The binder covered an exposed strand of its target, Cys-tRNA(Pro)/Cys-tRNA(Cys) deacylase, together with the loops and the stretch of helix around it. Both the structures and the binding effects described here came from computation, and none was measured.

Target sequence: MAKQKGTKTNAVRLVEQQKINYNLIEYSIEESHVDGVTVANKVGYPVHHVFKTLVATAGTGKFFVFVIPVAEELNLKACAKVAGEKKIEMLHVKDLLSTTGYIRGGCSPIGMKKLFPTFIEETAADLDYIIVSAGKIGMQIQLNPNDLIHVTSGKFAKLTV

Starting binder, a 63-residue minibinder: QEIDLKGYKLLSAESIEDNGKIFWEFILEKKKIVVTIYINKKDSSGKELTEKEALKIARTFLQ

A model of the two together, with the target as the first chain:
Amino acid sequence: MAKQKGTKTNAVRLVEQQKINYNLIEYSIEESHVDGVTVANKVGYPVHHVFKTLVATAGTGKFFVFVIPVAEELNLKACAKVAGEKKIEMLHVKDLLSTTGYIRGGCSPIGMKKLFPTFIEETAADLDYIIVSAGKIGMQIQLNPNDLIHVTSGKFAKLTV
Amino acid sequence: QEIDLKGYKLLSAESIEDNGKIFWEFILEKKKIVVTIYINKKDSSGKELTEKEALKIARTFLQ
């Protein structure tokens, strides 16, 4: 069975540089010809520990990162207030790679091209671990939410409805 | 004591080095899904995990 050596994402590289304790979970999407969403459902994560990364903009050059449970939705008015902006809107998928260095389905809050203001749903603070994308479709990283705060220079906030 | 792997078949359990860190690498299969799980061989206190201890952690990511 072939190992994937050298497929280290920026997210994994950064948590290693910061000496953060983490575990890594990777699915083989190619073997079953199944998309990443279907594979994740079949593996059966504890869904309340799984967080998605959403990127928003307030205009030219202003980007904000929001990390919320996969089952929840952003409250855009609350997020704009938390970000200190009058109004924000979701970044278009076509701009995701050039802005963050990641593609849709593989966007990590860790190791983006630049350090953007990052906010993590406050309920994460009560969990002993969370799971976020490791920066590649089919690859997830499990770590302590306070470590995520440190590596992103982020903060906990109320972001969801 | 036998660890319940929730129907997954353990294909491989190896200690590997990646960039100066050592992990337990578990490769597991259930039906058409293959899952590779890397568990840091040292916990936050610096204690080295045995294969059995690491596999118990790995099973928490299975359903």

The binder's third strand lay alongside the target strand, with Val34, Thr36 and Tyr38 making backbone hydrogen bonds to target Ser28, Glu26 and Leu24, respectively. Its first two strands reached target Lys3, Lys8 and Tyr22, while its helix and tail covered the area around target Ile131 and Val43. A script chose the changes, and each candidate was compared with the working design, meaning the best so far, initially the starting binder.

The first candidate, Ile39→Gln, replaced a third-strand residue that packed against target Asn23. Predicted affinity decreased sharply. The model could not place this binder with confidence, so there were no new contacts to interpret. Possibly the compact, branched isoleucine supported the strand better than a flexible polar chain could.

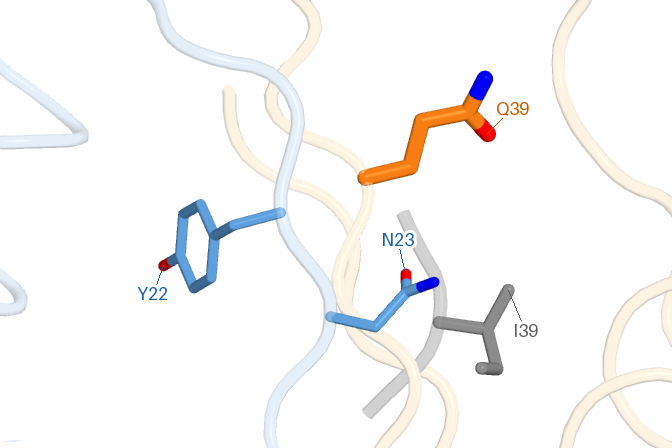
Ile39→Gln overlaid on the earlier pose near target Tyr22 and Asn23, with the old side chain gray, the new one orange and target residues blue. Here and below, any dashes link polar atoms that lie close in one sampled model; the text goes by what most predictions agree on, which may be fewer bonds.

Gln63→Leu altered the binder's terminal residue, which shared a backbone hydrogen bond with target Val43 and rested on Gly44. This candidate ranked lower, and its binding position was uncertain. A purely hydrophobic side chain may have been a poor match for a chain end beside a loop's polar backbone.

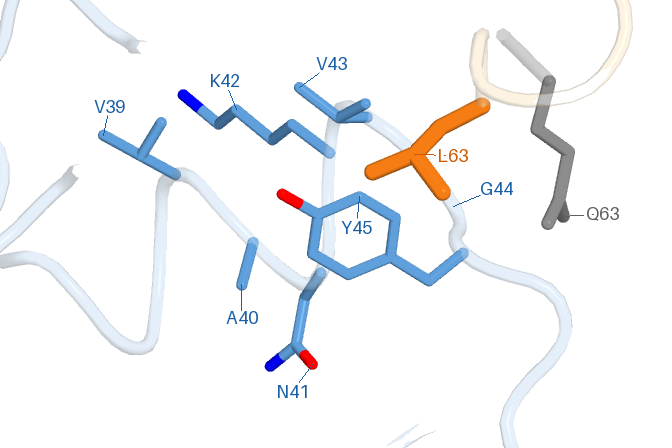
Gln63→Leu superimposed on the earlier pose, beside target Val43, Gly44 and Tyr45.

Val34→Ala trimmed a third-strand residue whose backbone paired with target Ser28. Predicted affinity was essentially unchanged. Alanine kept the same hydrogen bond, suggesting that the main chain did most of the work here.

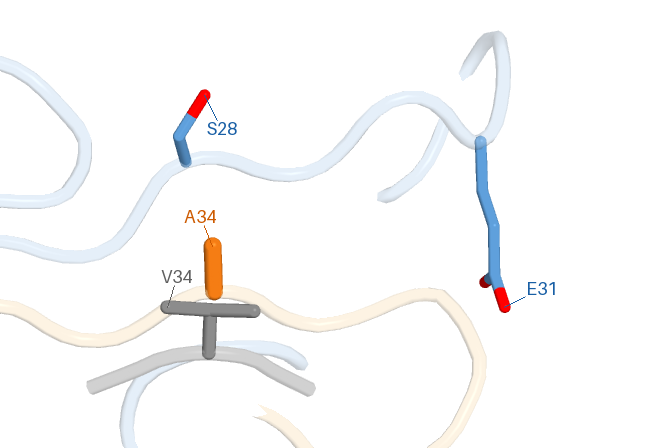
Val34→Ala with target Ser28 and Glu31.

Gln63→His returned to the terminal contact with target Val43 and Gly44. It ranked about level with the working design and was not adopted. Histidine preserved the backbone bond and packed against both residues, while binder Val34 picked up packing on target Ser28. Taken with the leucine result, this suggested a preference for some polarity at the tail.

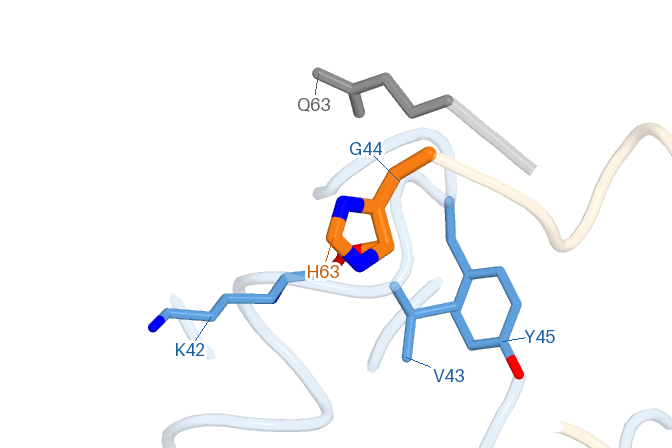
Gln63→His beside the target segment from Lys42 to Tyr45.

Asp18→Gln removed a charge from the first strand, where aspartate formed a salt bridge with target Lys8 but also sat near the negative Glu16. The ranking hardly moved. Glutamine only grazed target Lys5, Lys8 and Glu16, so the lost attraction and the relieved repulsion may have roughly cancelled.

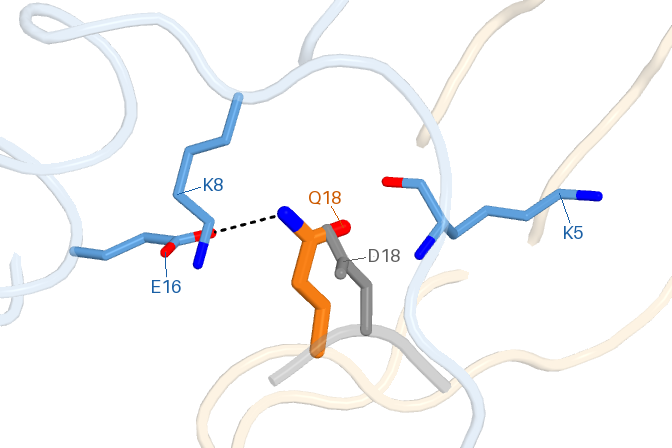
Asp18→Gln among target Lys5, Lys8 and Glu16.

Asp18→Asn/Phe23→Ile changed that same aspartate along with a second-strand phenylalanine that packed on target Tyr22. The pair was predicted to bind more weakly, and no reliable pose emerged. Since glutamine had been tolerated at 18, the loss of the aromatic ring was a reasonable suspect, but neither change was tested alone.

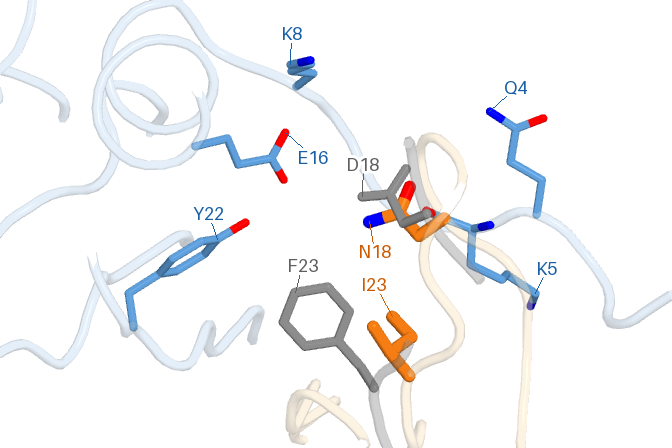
Asp18→Asn/Phe23→Ile with target residues including Lys8, Glu16 and Tyr22.

Tyr38→Lys replaced a third-strand residue that both packed on target Leu24 and hydrogen-bonded to its backbone. Predicted affinity decreased, with no dependable placement of the binder. Although lysine might in principle have reached target Glu26, its narrow, charged chain probably covered the leucine less well than a ring.

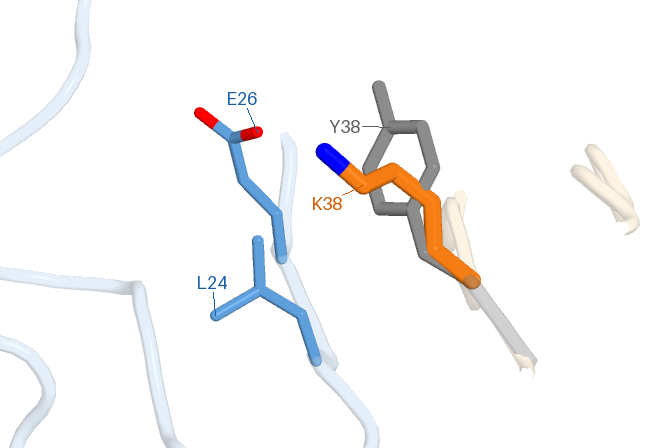
Tyr38→Lys overlaid on the earlier pose, next to target Leu24 and Glu26.

Asp43→Trp changed a residue in the loop after the third strand, which had only brushed target Asn21. Predicted affinity increased greatly, and this became the working design. Tryptophan packed against target Asn21, Tyr22, Asn23, Gln142 and Leu143. Its broad indole ring apparently filled a patch that aspartate had left uncovered. Even amide-rich surfaces like this one offer flat faces and carbon atoms for a ring to lie on.

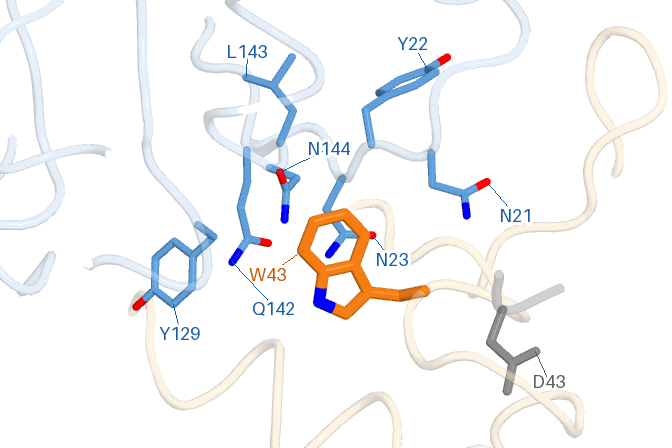
Asp43→Trp with target residues including Asn21, Tyr22, Asn23, Gln142 and Leu143.

Trp43→Phe put a smaller aromatic ring on that patch between target Asn21 and Leu143. The candidate ranked far lower. Phenylalanine retained most of the same neighbors and added target Tyr129, but no longer packed on Leu143. Aromatic character alone was evidently insufficient, and the reach and shape of the indole probably mattered.

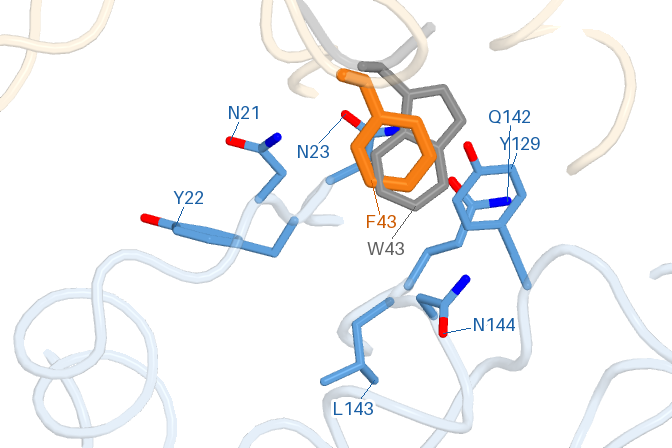
Trp43→Phe with target residues including Asn23, Tyr129, Gln142 and Leu143.

Ile39→Val shortened the side chain lying against target Asn23 by a single carbon. The result was predicted to bind much more weakly. Valine made no consistent target contact, and binder Ile33 lost packing on target Lys42. Because valine also favors strands, this result and the glutamine one pointed toward a need for isoleucine's particular fit, though the contacts did not fully explain so large a drop.

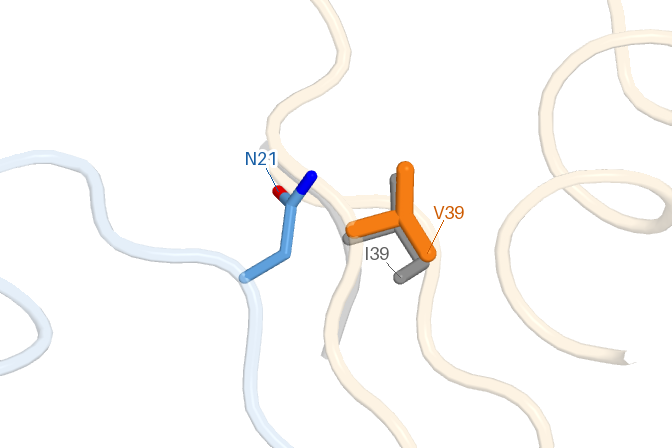
Ile39→Val near target Asn21, with the earlier binder superimposed on the new pose.

Lys21→Arg/Lys32→Ala changed two binder lysines. Lys21, in the second strand, hydrogen-bonded to the backbone of target Ile20, while Lys32, in a loop, lay loosely beside target Ser28, Ile29 and Glu30. The candidate ranked higher, and both changes were carried forward.

Arg21 packed on target Glu16 and hydrogen-bonded to its backbone, and Ala32 formed a backbone bond with target Glu30. Arginine's broad, hydrogen-donating tip and a longer run of backbone pairing could each have helped, but their effects could not be separated. The gain came even though binder Asn19 lost a hydrogen bond to target Glu16 and binder Glu29 moved near the like-charged target Glu30.

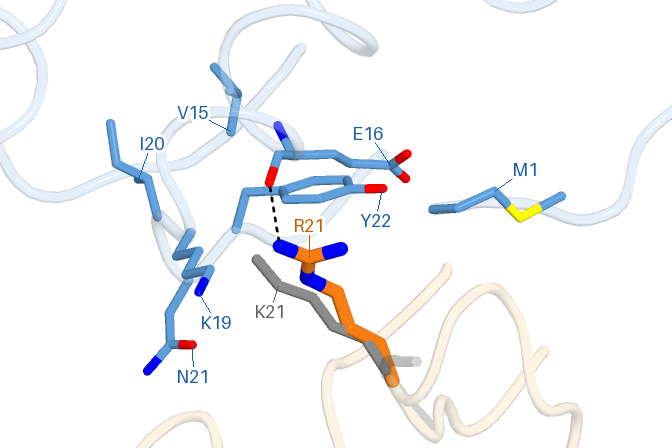
The Lys21→Arg change with target residues including Glu16, Ile20 and Tyr22.

Phe61→Val reduced a helix side chain that packed on target Ile25, Ile131 and Gln142. Predicted affinity stayed about the same, so phenylalanine remained. Valine contacted target Tyr45 and Ile131, and binder Gln63 gained a backbone bond to target Gly44. These adjustments may have compensated for the missing ring.

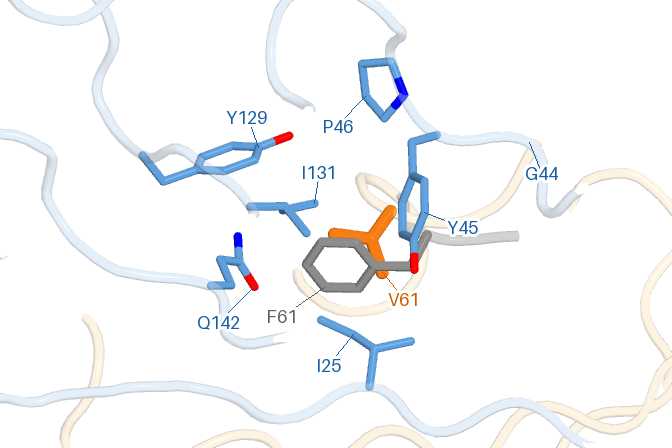
Phe61→Val with target residues including Ile25, Tyr45, Ile131 and Gln142.

Phe23→Pro/Asn40→Ser altered the binder's contact with target Tyr22 and a third-strand residue that made a backbone hydrogen bond to target Asn23. Predicted affinity fell steeply, and the model found no convincing arrangement. Proline lacks a backbone NH and often disrupts strands, making it a plausible cause, although the serine could also have contributed.

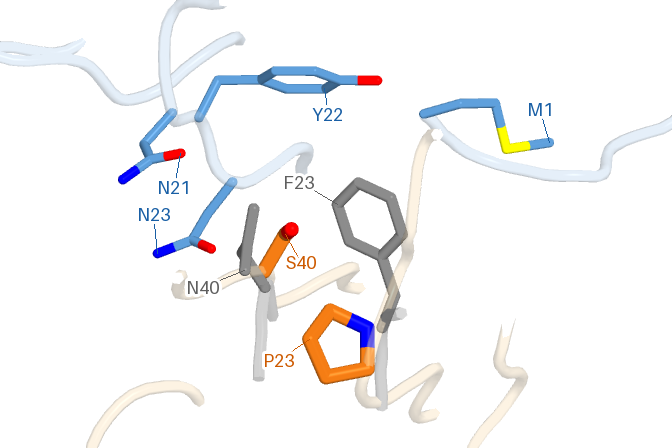
Phe23→Pro/Asn40→Ser laid over the earlier pose, near target Asn21, Tyr22 and Asn23.

Asn19→His changed a loop residue then in only marginal contact with target Lys8 and Glu16. It ranked much lower. The binder shifted, with histidine packing on target Lys136, and the hydrogen bonds from binder Arg21 and Ala32 disappeared, as did the close approach of binder Glu29 to target Glu30. Asparagine may have helped shape the turn, since its own light contacts hardly explained the loss.

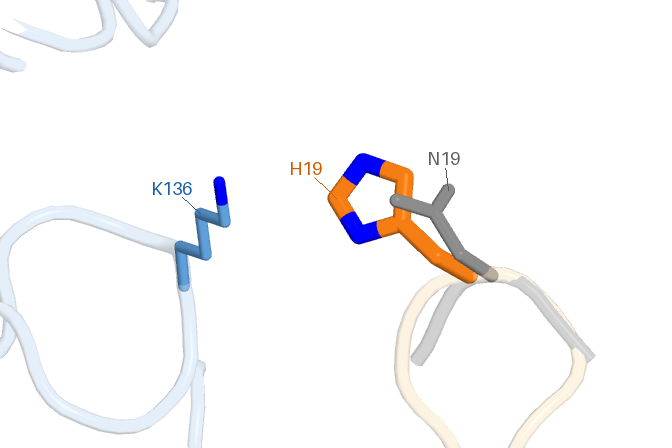
Asn19→His beside target Lys136, with the earlier binder overlaid on the new pose.

Trp43→Ser removed the ring spanning target Asn21, Tyr22, Asn23, Gln142 and Leu143. A large decrease in predicted affinity followed. Serine, like the original aspartate, scarcely reached Asn21. Binder Arg21 gained contacts with target Ile20 and Tyr22, but these apparently could not replace the lost packing.

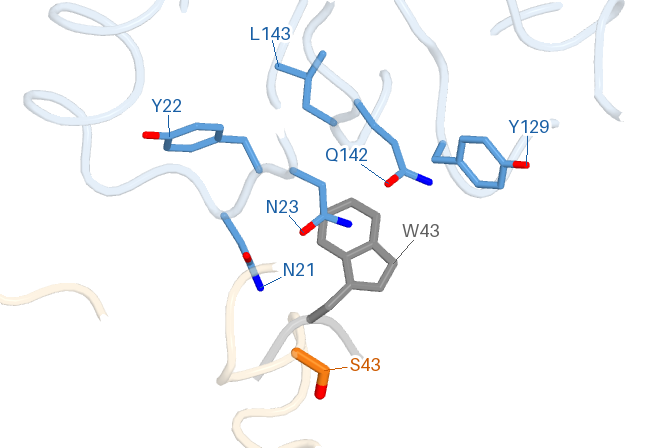
Trp43→Ser with target residues including Asn21, Asn23, Gln142 and Leu143.

Ile16→Tyr enlarged a first-strand residue at the fringe of target Lys3. The ranking was much the same, and isoleucine stayed. Tyrosine packed on target Ala2 and Lys3, but contact with a probably mobile chain end may have been worth little.

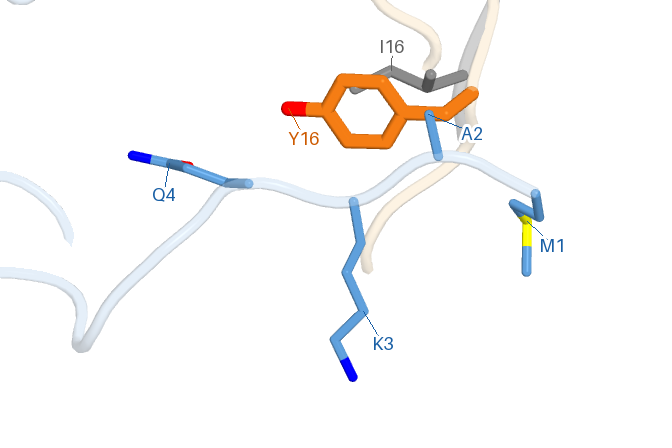
Ile16→Tyr beside target Met1, Ala2, Lys3 and Gln4.

Tyr38→Trp revisited the third-strand ring on target Leu24. This candidate was predicted to bind more tightly and became the working design. Tryptophan kept the packing and backbone bond with Leu24 while extending over target Gln4 and Glu26, and binder Arg21 gained packing on target Tyr22. The order of lysine, tyrosine and tryptophan suggested that this site rewarded a wide aromatic surface.

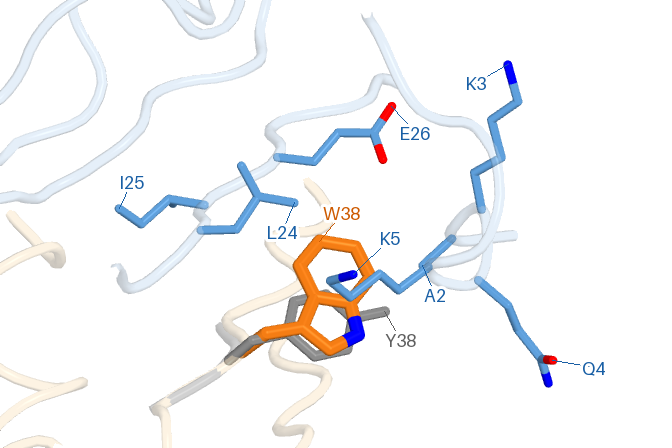
Tyr38→Trp with target residues including Gln4, Leu24 and Glu26.

Lys42→Arg exchanged positive side chains at a binder loop position that barely reached target Asn21. Predicted affinity showed no clear change, and lysine was retained. Arginine made a backbone hydrogen bond to Asn21, which seemed to add little at this edge of the interface.

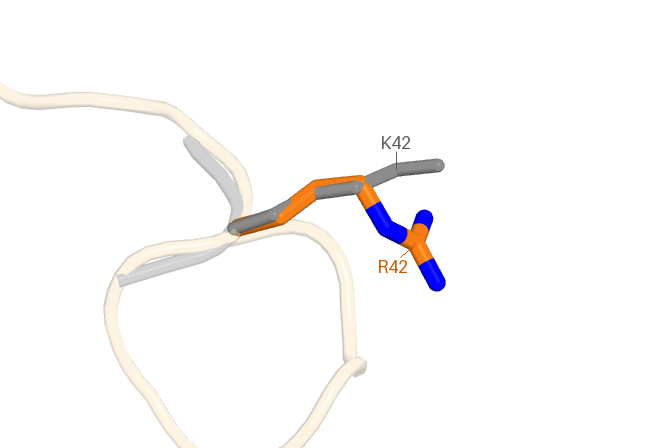
Lys42→Arg, with no target residue near enough to be drawn.

The best design overall carried Lys21→Arg/Lys32→Ala/Tyr38→Trp/Asp43→Trp. It ranked far above the starting binder, and its interface was predicted with confidence.

Final binder sequence: QEIDLKGYKLLSAESIEDNGRIFWEFILEKKAIVVTIWINKKWSSGKELTEKEALKIARTFLQ

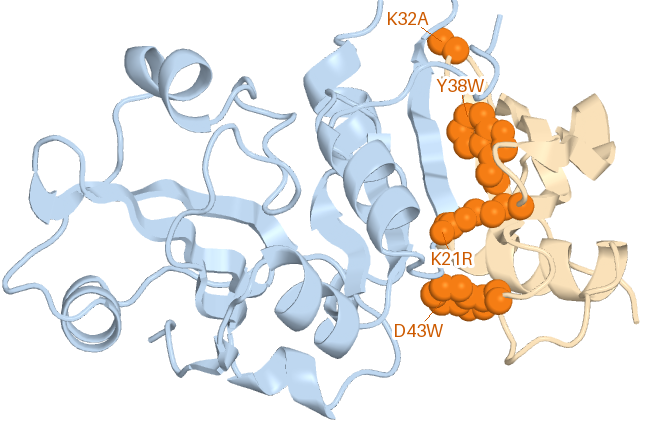
The whole final complex, with the target pale blue, the binder pale orange and the side chains that differ from the start shown as orange spheres.

For this target, the predictions favored a binder strand paired by its backbone with target Leu24, Glu26 and Ser28, extending to Glu30, and supported by closely fitting side chains. The strongest preferences were tryptophan at binder position 43, reaching from target Asn21 to Leu143, and isoleucine at 39, against target Asn23. Position 38 favored a large aromatic over target Leu24, with tryptophan the best tried. Arginine at 21 and alanine at 32 were favored as a pair. Asn19 was worth keeping, as was Phe23 on target Tyr22, although the evidence for the latter came only from paired changes.

There was more freedom at binder positions 16, 18, 34, 42 and 61, and the tail accepted either glutamine or histidine. The predictions argued against smaller residues at 43, valine or glutamine at 39, lysine at 38, histidine at 19, leucine at 63 and probably proline within the second strand. Extra contacts at the margins did little for predicted binding, whereas broad rings over the surface around target Asn23 and Leu24 gave the clearest gains traceable to single changes.